The target is a sugar fermentation stimulation protein homolog from Oceanospirillales: MQYELPLIEGRLIKRYKRFLADIRLADGSEITVHCPNTGSMKRCAEPDSRVWLSDSANPKRKYQFTWEWVEVDQKYKACVNTGRPNRLVEEALLARSIPQFTGDYQVVREPKVEDGRLDFRLDFAPAEGQTPTYIEVKSVTLLEQDNGLGCFPDAVTARGLKHLQRLLVLHQEGHRAVLLFCVPHEGIQRVRAADHIDPAYAKALSEVVKQGVEVLAYSVKFDHAGMTLLNEIPVDI

The starting binder is a nanobody of 115 residues: QLQLVESGGGLVQAGGSMRLSCAASRNVEIPLVGWHRQAPGKQRELVAKILIVFIDYADSVKGRFTISRDNTKNTVYLQMNSLKVEDTAVYYCAAYDYRVGKEYWGQGTQVTVSS

Modelled complex:
């Protein structure tokens, strides 16, 4: 994905009210921006961190700028905008740049399933005789030590657990079901379940993989103009 | 054919406890197993279900009932605590195999909660 306008660098003063952040700009001015992340943002919201802002260029918006990236531990860019992982994965699916997904498929956003929605479905022509493939995307931004080992989730996640159950049911019905970790954090080179944070999620992930649900992880390339889904990275089950 | 046999029902006073068992006739990896109940004049309703490690309860029984599974005995249990008169029903064990789309039902066991 490409940002429409150049990103603006600043320093994080504070994050507050779950959807706001105060940023100090290079000219010394302070502005309030939209924080598009209502989660814990564990290790991604330290005061005085370098941050990058997108410009909406829309005078009708109350907050012109949106917080997109943070520099973690003074080393690694991470994307804090929770809307970006699905966009990165969709662009990669349309570009056929994920080698685990082959065939002449069409991408469907937010397919309905019996008790909710998942992120994507791949539909195949009837002549191919292949059932749809279902994909759920999770963002991984938690690196607790400078060892390349990221983990998910960053807090107990009832929603994440429900998504694993949906993937399992779809697999049992004869579909290909895939959990895809999108990893918008430059310091993460492999992913594990965060069993010290959410042991129920870690156990459920191990069990659904044993049953035949697939798990993938992909790194994200950051450049001055945007982000791109990059390389497959290992997942420790 | 897979057969499901319920046991453990009977008469119990309100506030009491009871444990239902559902034994499968053979060692089969049925992925979804649950308990349903049908009160007099009511439709059959889900009480609890277990799919591997995923457990769901009806709101009316949360905190009072516990479903568990012992795979070594091919048996599913429903522990019912703090029983109310409204819990009076025939309780059915059910299994669903998503791979073939087939349901399996036990014959039911009566639970009667008296005041």
């Amino acid at each position: 994905m490409q940002y429409e306008l150049p990103l603006i660098e600043g320093r994080l003063i504070k994050r507050y009210k779950r959807f706001l952040a105060d940023i100090r700009l290079a000219d010394g001015s302070e502005i309030t921006v939209h924080c598009p992340n209502t989660g814990s943002m564990k290790r991604c919201a330290e005061p005085d961190s370098r941050v990058w802002l997108s410009d909406s260029a829309n005078p009708k918006r109350k907050y012109q700028f949106t917080w997109e990236w943070v520099e973690v531990d003074q080393k690694y860019k991470a994307c804090v905008n929770t809307g970006r992982p699905n966009r990165l994965v969709e662009e990669a699916l349309l570009a056929r740049s994920i080698p685990q997904f082959t065939g002449d498929y069409q991408v469907v956003r937010e397919p309905k399933v019996e008790d909710g929605r998942l992120d994507f479905r791949l539909d195949f022509a009837p002549a191919e005789g292949q059932t749809p493939t279902y994909i759920e995307v999770k963002s991984v931004t938690l690196l607790e030590q400078d060892n390349g080992l990221g983990c998910f989730p960053d807090a107990v996640t009832a929603r994440g657990l429900k998504h694993l159950q949906r993937l399992l049911v779809l697999h049992q019905e004869g579909h290909r079901a895939v959990l895809l970790f999108c990893v918008p954090h430059e310091g993460i080179q492999r992913v594990r379940a965060a069993d010290h944070i959410d042991p129920a999620y870690a156990k459920a992930l191990s069990e659904v993989v044993k049953q035949g649900v697939e798990v993938l992880a992909y790194s994200v390339k950051f450049d001055h103009a945007g982000m791109t889904l990059l390389n497959e990275i290992p997942v420790d089950i | 054919q897979l057969q499901l046999v319920e046991s453990g029902g009977g008469l119990v006073q309100a506030g009491g406890s009871m444990r239902l068992s559902c034994a499968a006739s053979r060692n089969v990896e049925i992925p979804l197993v649950g308990w349903h109940r049908q009160a007099p004049g009511k439709q059959r309703e889900l009480v609890a279900k277990i799919l591997i490690v995923f457990i769901d309860y009806a709101d009316s029984v949360k905190g009072r009932f516990t479903i568990s599974r012992d795979n070594t005995k091919n048996t599913v249990y429903l522990q019912m605590n703090s029983l109310k008169v409204e819990d009076t029903a025939v309780y059915y064990c059910a299994a669903y195999d998503y791979r073939v789309g087939k349901e399996y039902w036990g014959q039911g066991t009566q639970v009667t909660v008296s005041s």

The site is a helical surface where the target's hydrophobic L161, L164, L168, V169, A204 and V208 lie among polar and charged neighbours. The nanobody meets it with P31 in CDR1, L51 through F54 in CDR2, and Y98 in CDR3. Numbering is sequential along each chain, not an antibody scheme; all binder residues discussed are numbered below 100, and all target residues above it.

Every structure and outcome here is a model's prediction, and none has been measured. Each candidate is made from, and compared with, the best design so far, called the parent.

What happens with E to L at position 29, L to F at position 51 and I to F at position 52? E29 in CDR1 has no steady partner, L51 touches target L168, and I52 touches L168 and E207.

Result: The predicted effect is strongly negative, and no reliable binding pose emerges. The three substitutions cannot be judged separately.

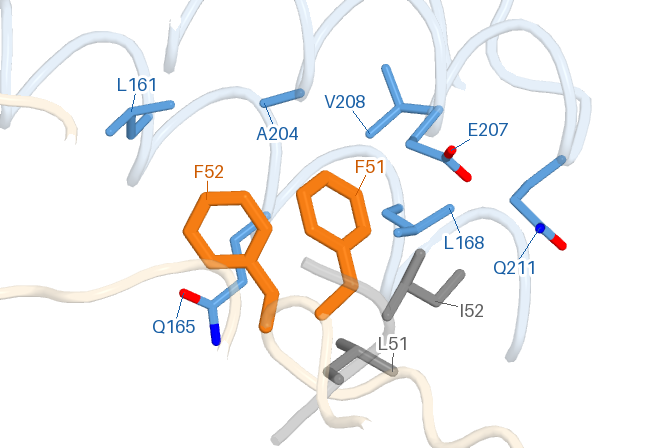
L to F at position 51 and I to F at position 52 near target L168 and E207, with old side chains gray, new ones orange and target residues blue. Only one of the repeated predictions is pictured each time, with dashes for its possible hydrogen bonds; the discussion ignores those that don't recur across predictions.

What about I to F at position 52 alone, replacing the isoleucine that lies against target L168 and E207?

Result: Predicted affinity is far lower. F52 keeps both contacts and reaches Q211, but the binder shifts, suggesting that the ring fits awkwardly in this background.

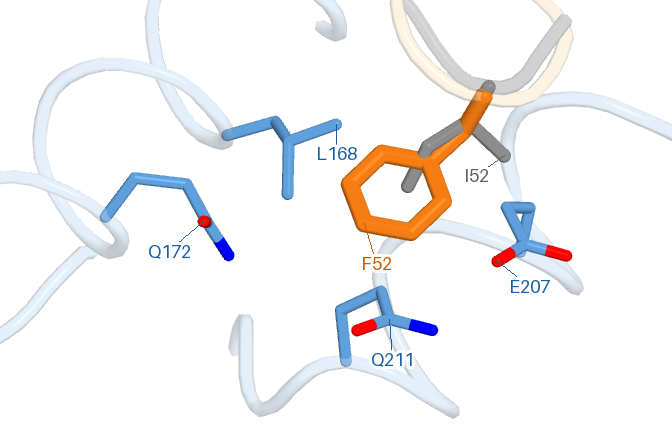
I to F at position 52, beside target L168, E207 and Q211.

How does L to F at position 51 fare with I to F at position 52 and Y to R at position 96? L51 and I52 share target L168, while Y96 in CDR3 makes no lasting contact.

Result: This is a predicted gain, and the candidate becomes the parent. F51 spans target Q165, L168, V169 and Q172, F52 covers L168, Q172, E207 and Q211, and R96 forms a salt bridge with E114. Binder V53 also picks up K203, while F54 loses L168. The bridge may steady a pose that accommodates both rings, though this candidate isolates no single substitution.

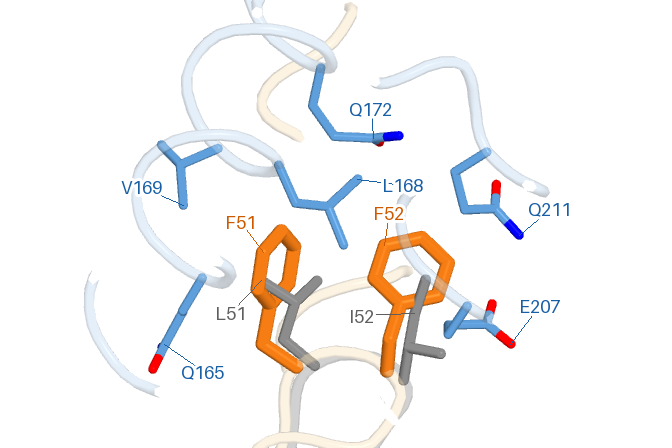
L to F at position 51 and I to F at position 52, around target L168 and Q172.

What does F to H at position 54 do? The phenylalanine nestles among target L161, L164, Q165, A204 and V208.

Result: It is predicted to diminish binding sharply, leaving no dependable pose. Histidine is smaller and more polar, probably a poor match for this mostly hydrophobic patch.

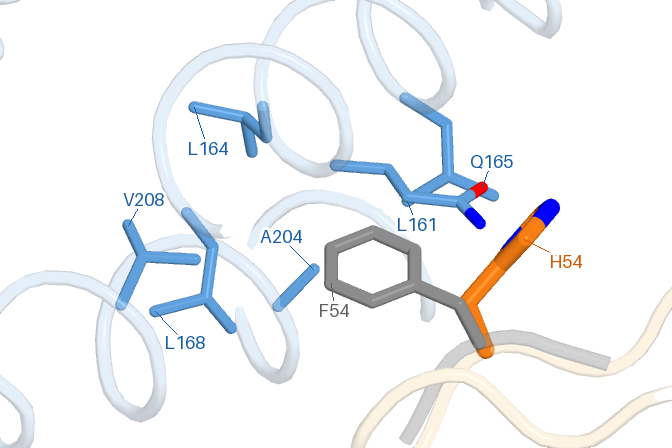
F to H at position 54, overlaid on the parent's pose near target L161, L164 and V208.

How about V to E at position 53, where valine rests against target K203, A204 and E207?

Result: The predicted loss is large, and the model cannot place the binder with confidence. Glutamate could in principle pair with K203, but repulsion from E207 and the cost of burying a charge against A204 may dominate.

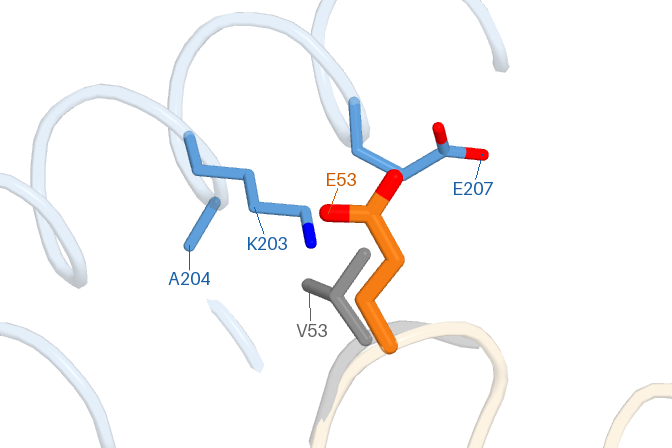
V to E at position 53, on the parent's pose with target K203, A204 and E207.

What follows from F to N at position 52, F to I at position 54 and Y to G at position 98? F52 lies over target L168, F54 occupies the patch around L161, and Y98 touches V169, Q172 and E173.

Result: Predicted affinity is much lower, with no convincing complex. Removing three aromatic rings together plausibly strips away too much packing surface.

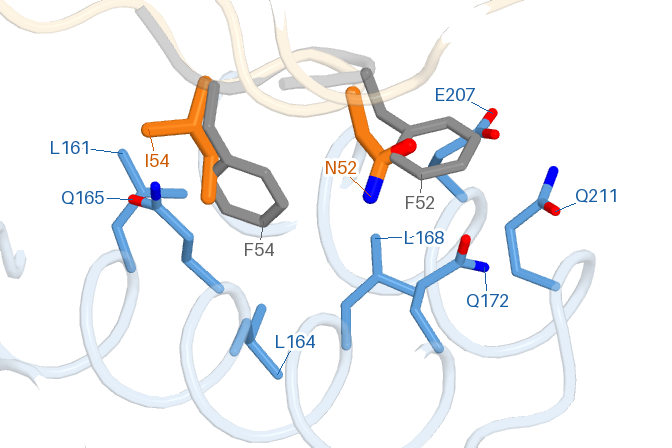
F to N at position 52 and F to I at position 54, on the parent's pose near target L161, L168 and E207.

What if the substitutions are F to V at position 52, V to K at position 53 and R to K at position 96? F52 and V53 both touch target E207, and R96 pairs with E114.

Result: The predicted effect is very negative, and the pose is uncertain. Lost packing at 52, repulsion between binder K53 and target K203, or lysine's shorter reach at 96 could each contribute.

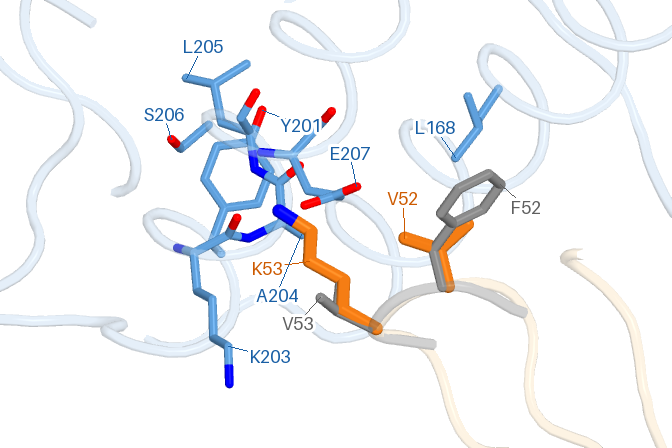
F to V at position 52 and V to K at position 53, on the parent's pose near target L168, K203 and E207.

How do P to G at position 31, F to Y at position 52 and R to P at position 96 combine? P31 grazes target Q172, F52 stretches from L168 to Q211, and R96 bridges to E114.

Result: A large predicted loss follows, without a trustworthy pose. Proline cannot keep the salt bridge and may distort the backbone, although the other substitutions could matter too.

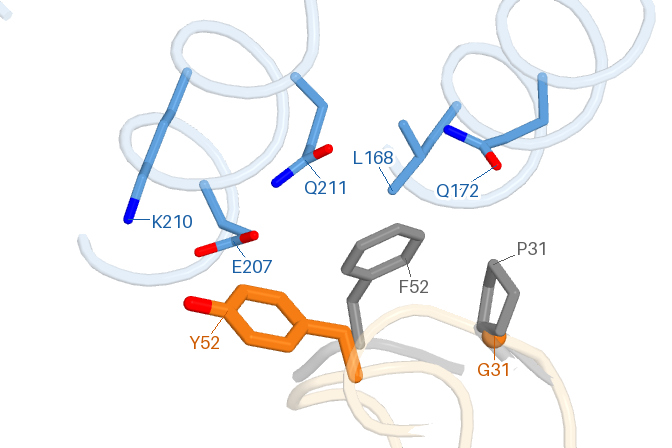
P to G at position 31 and F to Y at position 52, on the parent's pose near target L168, Q172 and Q211.

What comes of Y to V at position 98, whose ring leans on target V169, Q172 and E173?

Result: Predicted affinity is lower. V98 retains Q172 and E173 but loses V169, so tyrosine's longer reach toward that hydrophobic residue seems useful.

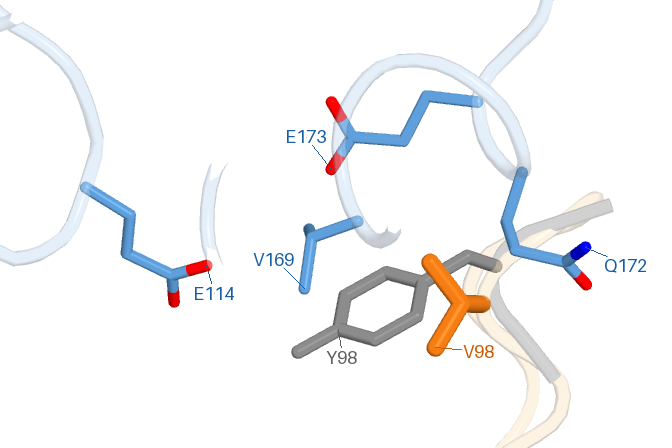
Y to V at position 98, with target V169, Q172 and E173.

What is the effect of F to N at position 51, F to D at position 52 and F to L at position 54? F51 and F52 flank target L168, while F54 meets L161, L164 and V208.

Result: The set is predicted to diminish binding greatly, and no clear pose is found. Likely causes include less hydrophobic coverage and an aspartate placed near target E207.

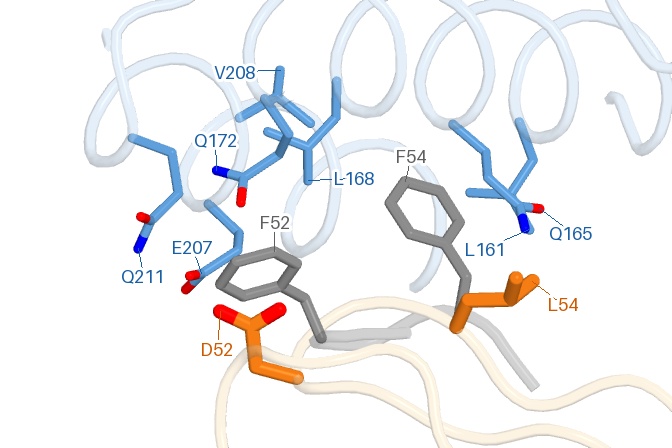
F to D at position 52 and F to L at position 54, on the parent's pose near target L161, L168 and E207.

How does a candidate fare with K to H at position 49, F to L at position 52 and F to Q at position 54? K49 in CDR2 only brushes target Q165, whereas F52 covers L168 and F54 the patch around L161.

Result: There is a steep predicted loss, and the binder's placement is unresolved. A polar residue at 54 is a reasonable suspect, given the histidine result, but it is not tested alone here.

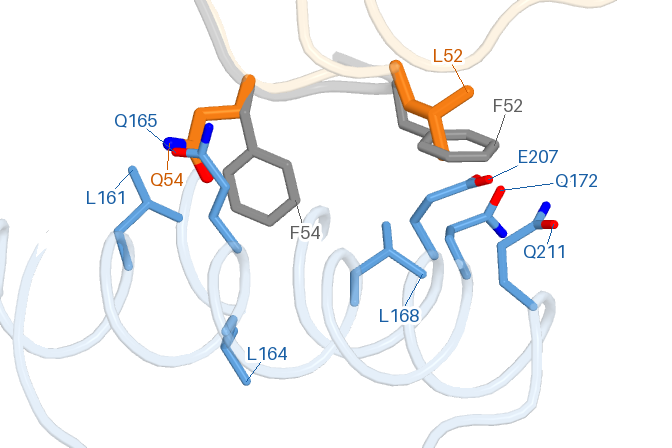
F to L at position 52 and F to Q at position 54, on the parent's pose near target L161, L164 and L168.

What about F to V at position 51, V to N at position 53 and R to F at position 99? F51 covers target L168 and V169, V53 sits against A204, and R99 in CDR3 skims Q172.

Result: Predicted affinity is far lower, with no reliable pose. Shrinking one hydrophobic contact and making another polar may undermine CDR2; the role of position 99 is unclear.

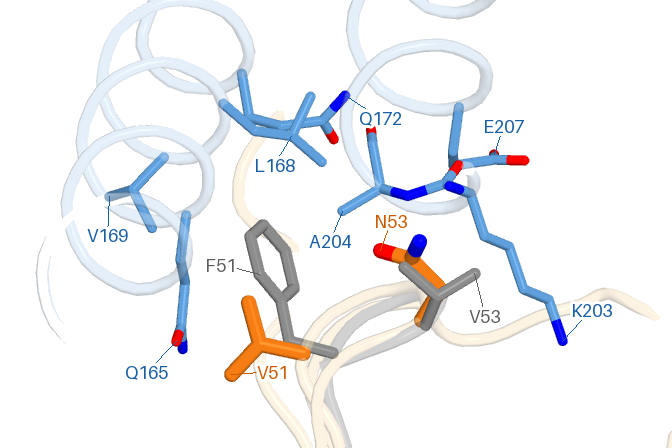
F to V at position 51 and V to N at position 53, on the parent's pose near target L168, V169 and A204.

What does R to N at position 96 do by itself, where arginine pairs with target E114?

Result: The predicted effect is strongly negative. N96 finds no stable partner and the binder moves, supporting the idea that the long, positive side chain anchors the pose.

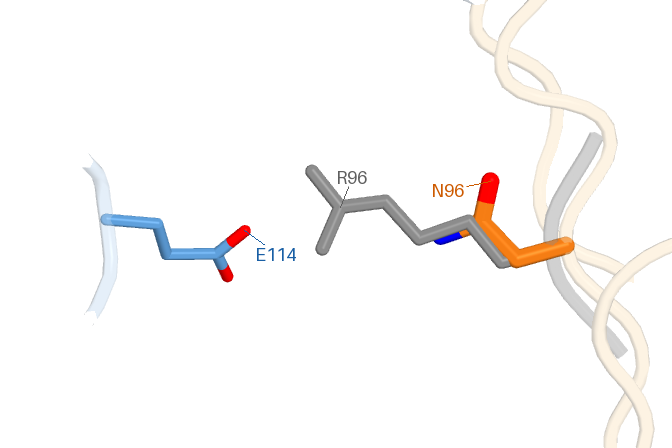
R to N at position 96, with target E114.

What happens with F to Y at position 51, V to P at position 53 and R to Y at position 99? F51 lies across target L168 and V169, V53 meets K203, A204 and E207, and R99 just reaches Q172.

Result: The candidate shows a large predicted loss and no credible pose. Proline may bend CDR2, or the hydroxyl at 51 may be hard to bury, but no contacts are available to decide.

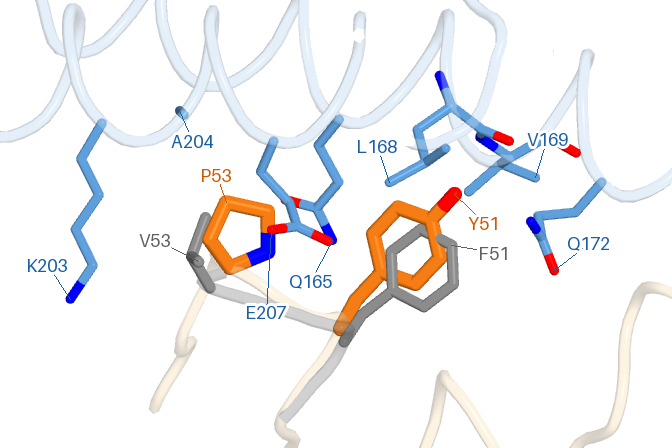
F to Y at position 51 and V to P at position 53, on the parent's pose near target L168, A204 and E207.

How about I to G at position 30, a CDR1 residue with no steady target contact?

Result: This is predicted to boost binding, and the substitution is kept. The G30 backbone forms a hydrogen bond to target Q172, perhaps because glycine lets the loop approach more closely. The predicted gain comes even though binder F52 and Y98 lose Q172 and binder E29 moves near the like-charged target E207.

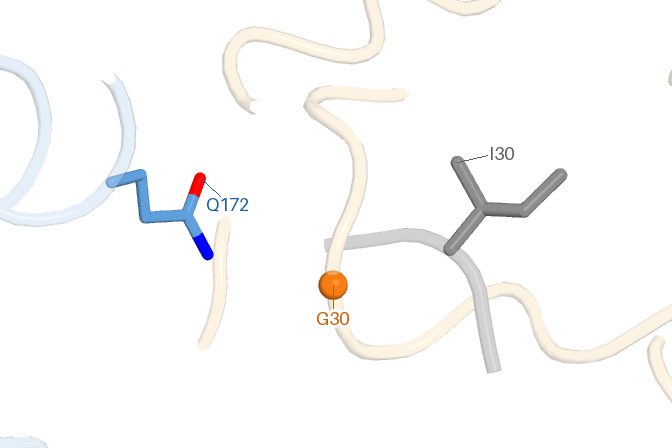
I to G at position 30, with target Q172.

This candidate is the best overall, with predicted affinity far higher than the start. It carries I to G at position 30, L to F at position 51, I to F at position 52 and Y to R at position 96: QLQLVESGGGLVQAGGSMRLSCAASRNVEGPLVGWHRQAPGKQRELVAKIFFVFIDYADSVKGRFTISRDNTKNTVYLQMNSLKVEDTAVYYCAARDYRVGKEYWGQGTQVTVSS

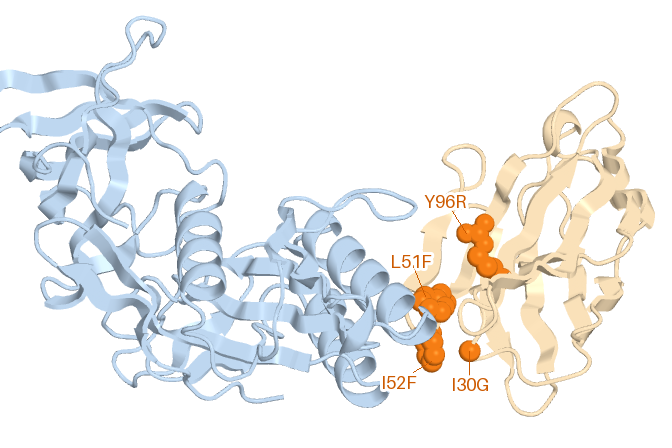
The final complex, with the target pale blue, the binder pale orange and side chains that differ from the start as orange spheres.

The predictions favor a hydrophobic CDR2 at the heart of this confidently modelled interface: F51 over target L168 and V169, F52 against L168, E207 and Q211, a small uncharged V53 against A204, and F54 among L161, L164 and V208. Context matters, since F52 is disfavored alone and is retained only alongside F51 and R96.

Around that core, they favor arginine at 96 to pair with target E114, a large side chain such as tyrosine at 98 to reach V169, and glycine at 30 for a backbone hydrogen bond to Q172. They argue against a polar residue at 54, a negative charge at 53, shorter side chains at 96 or 98, and removing several aromatic rings at once.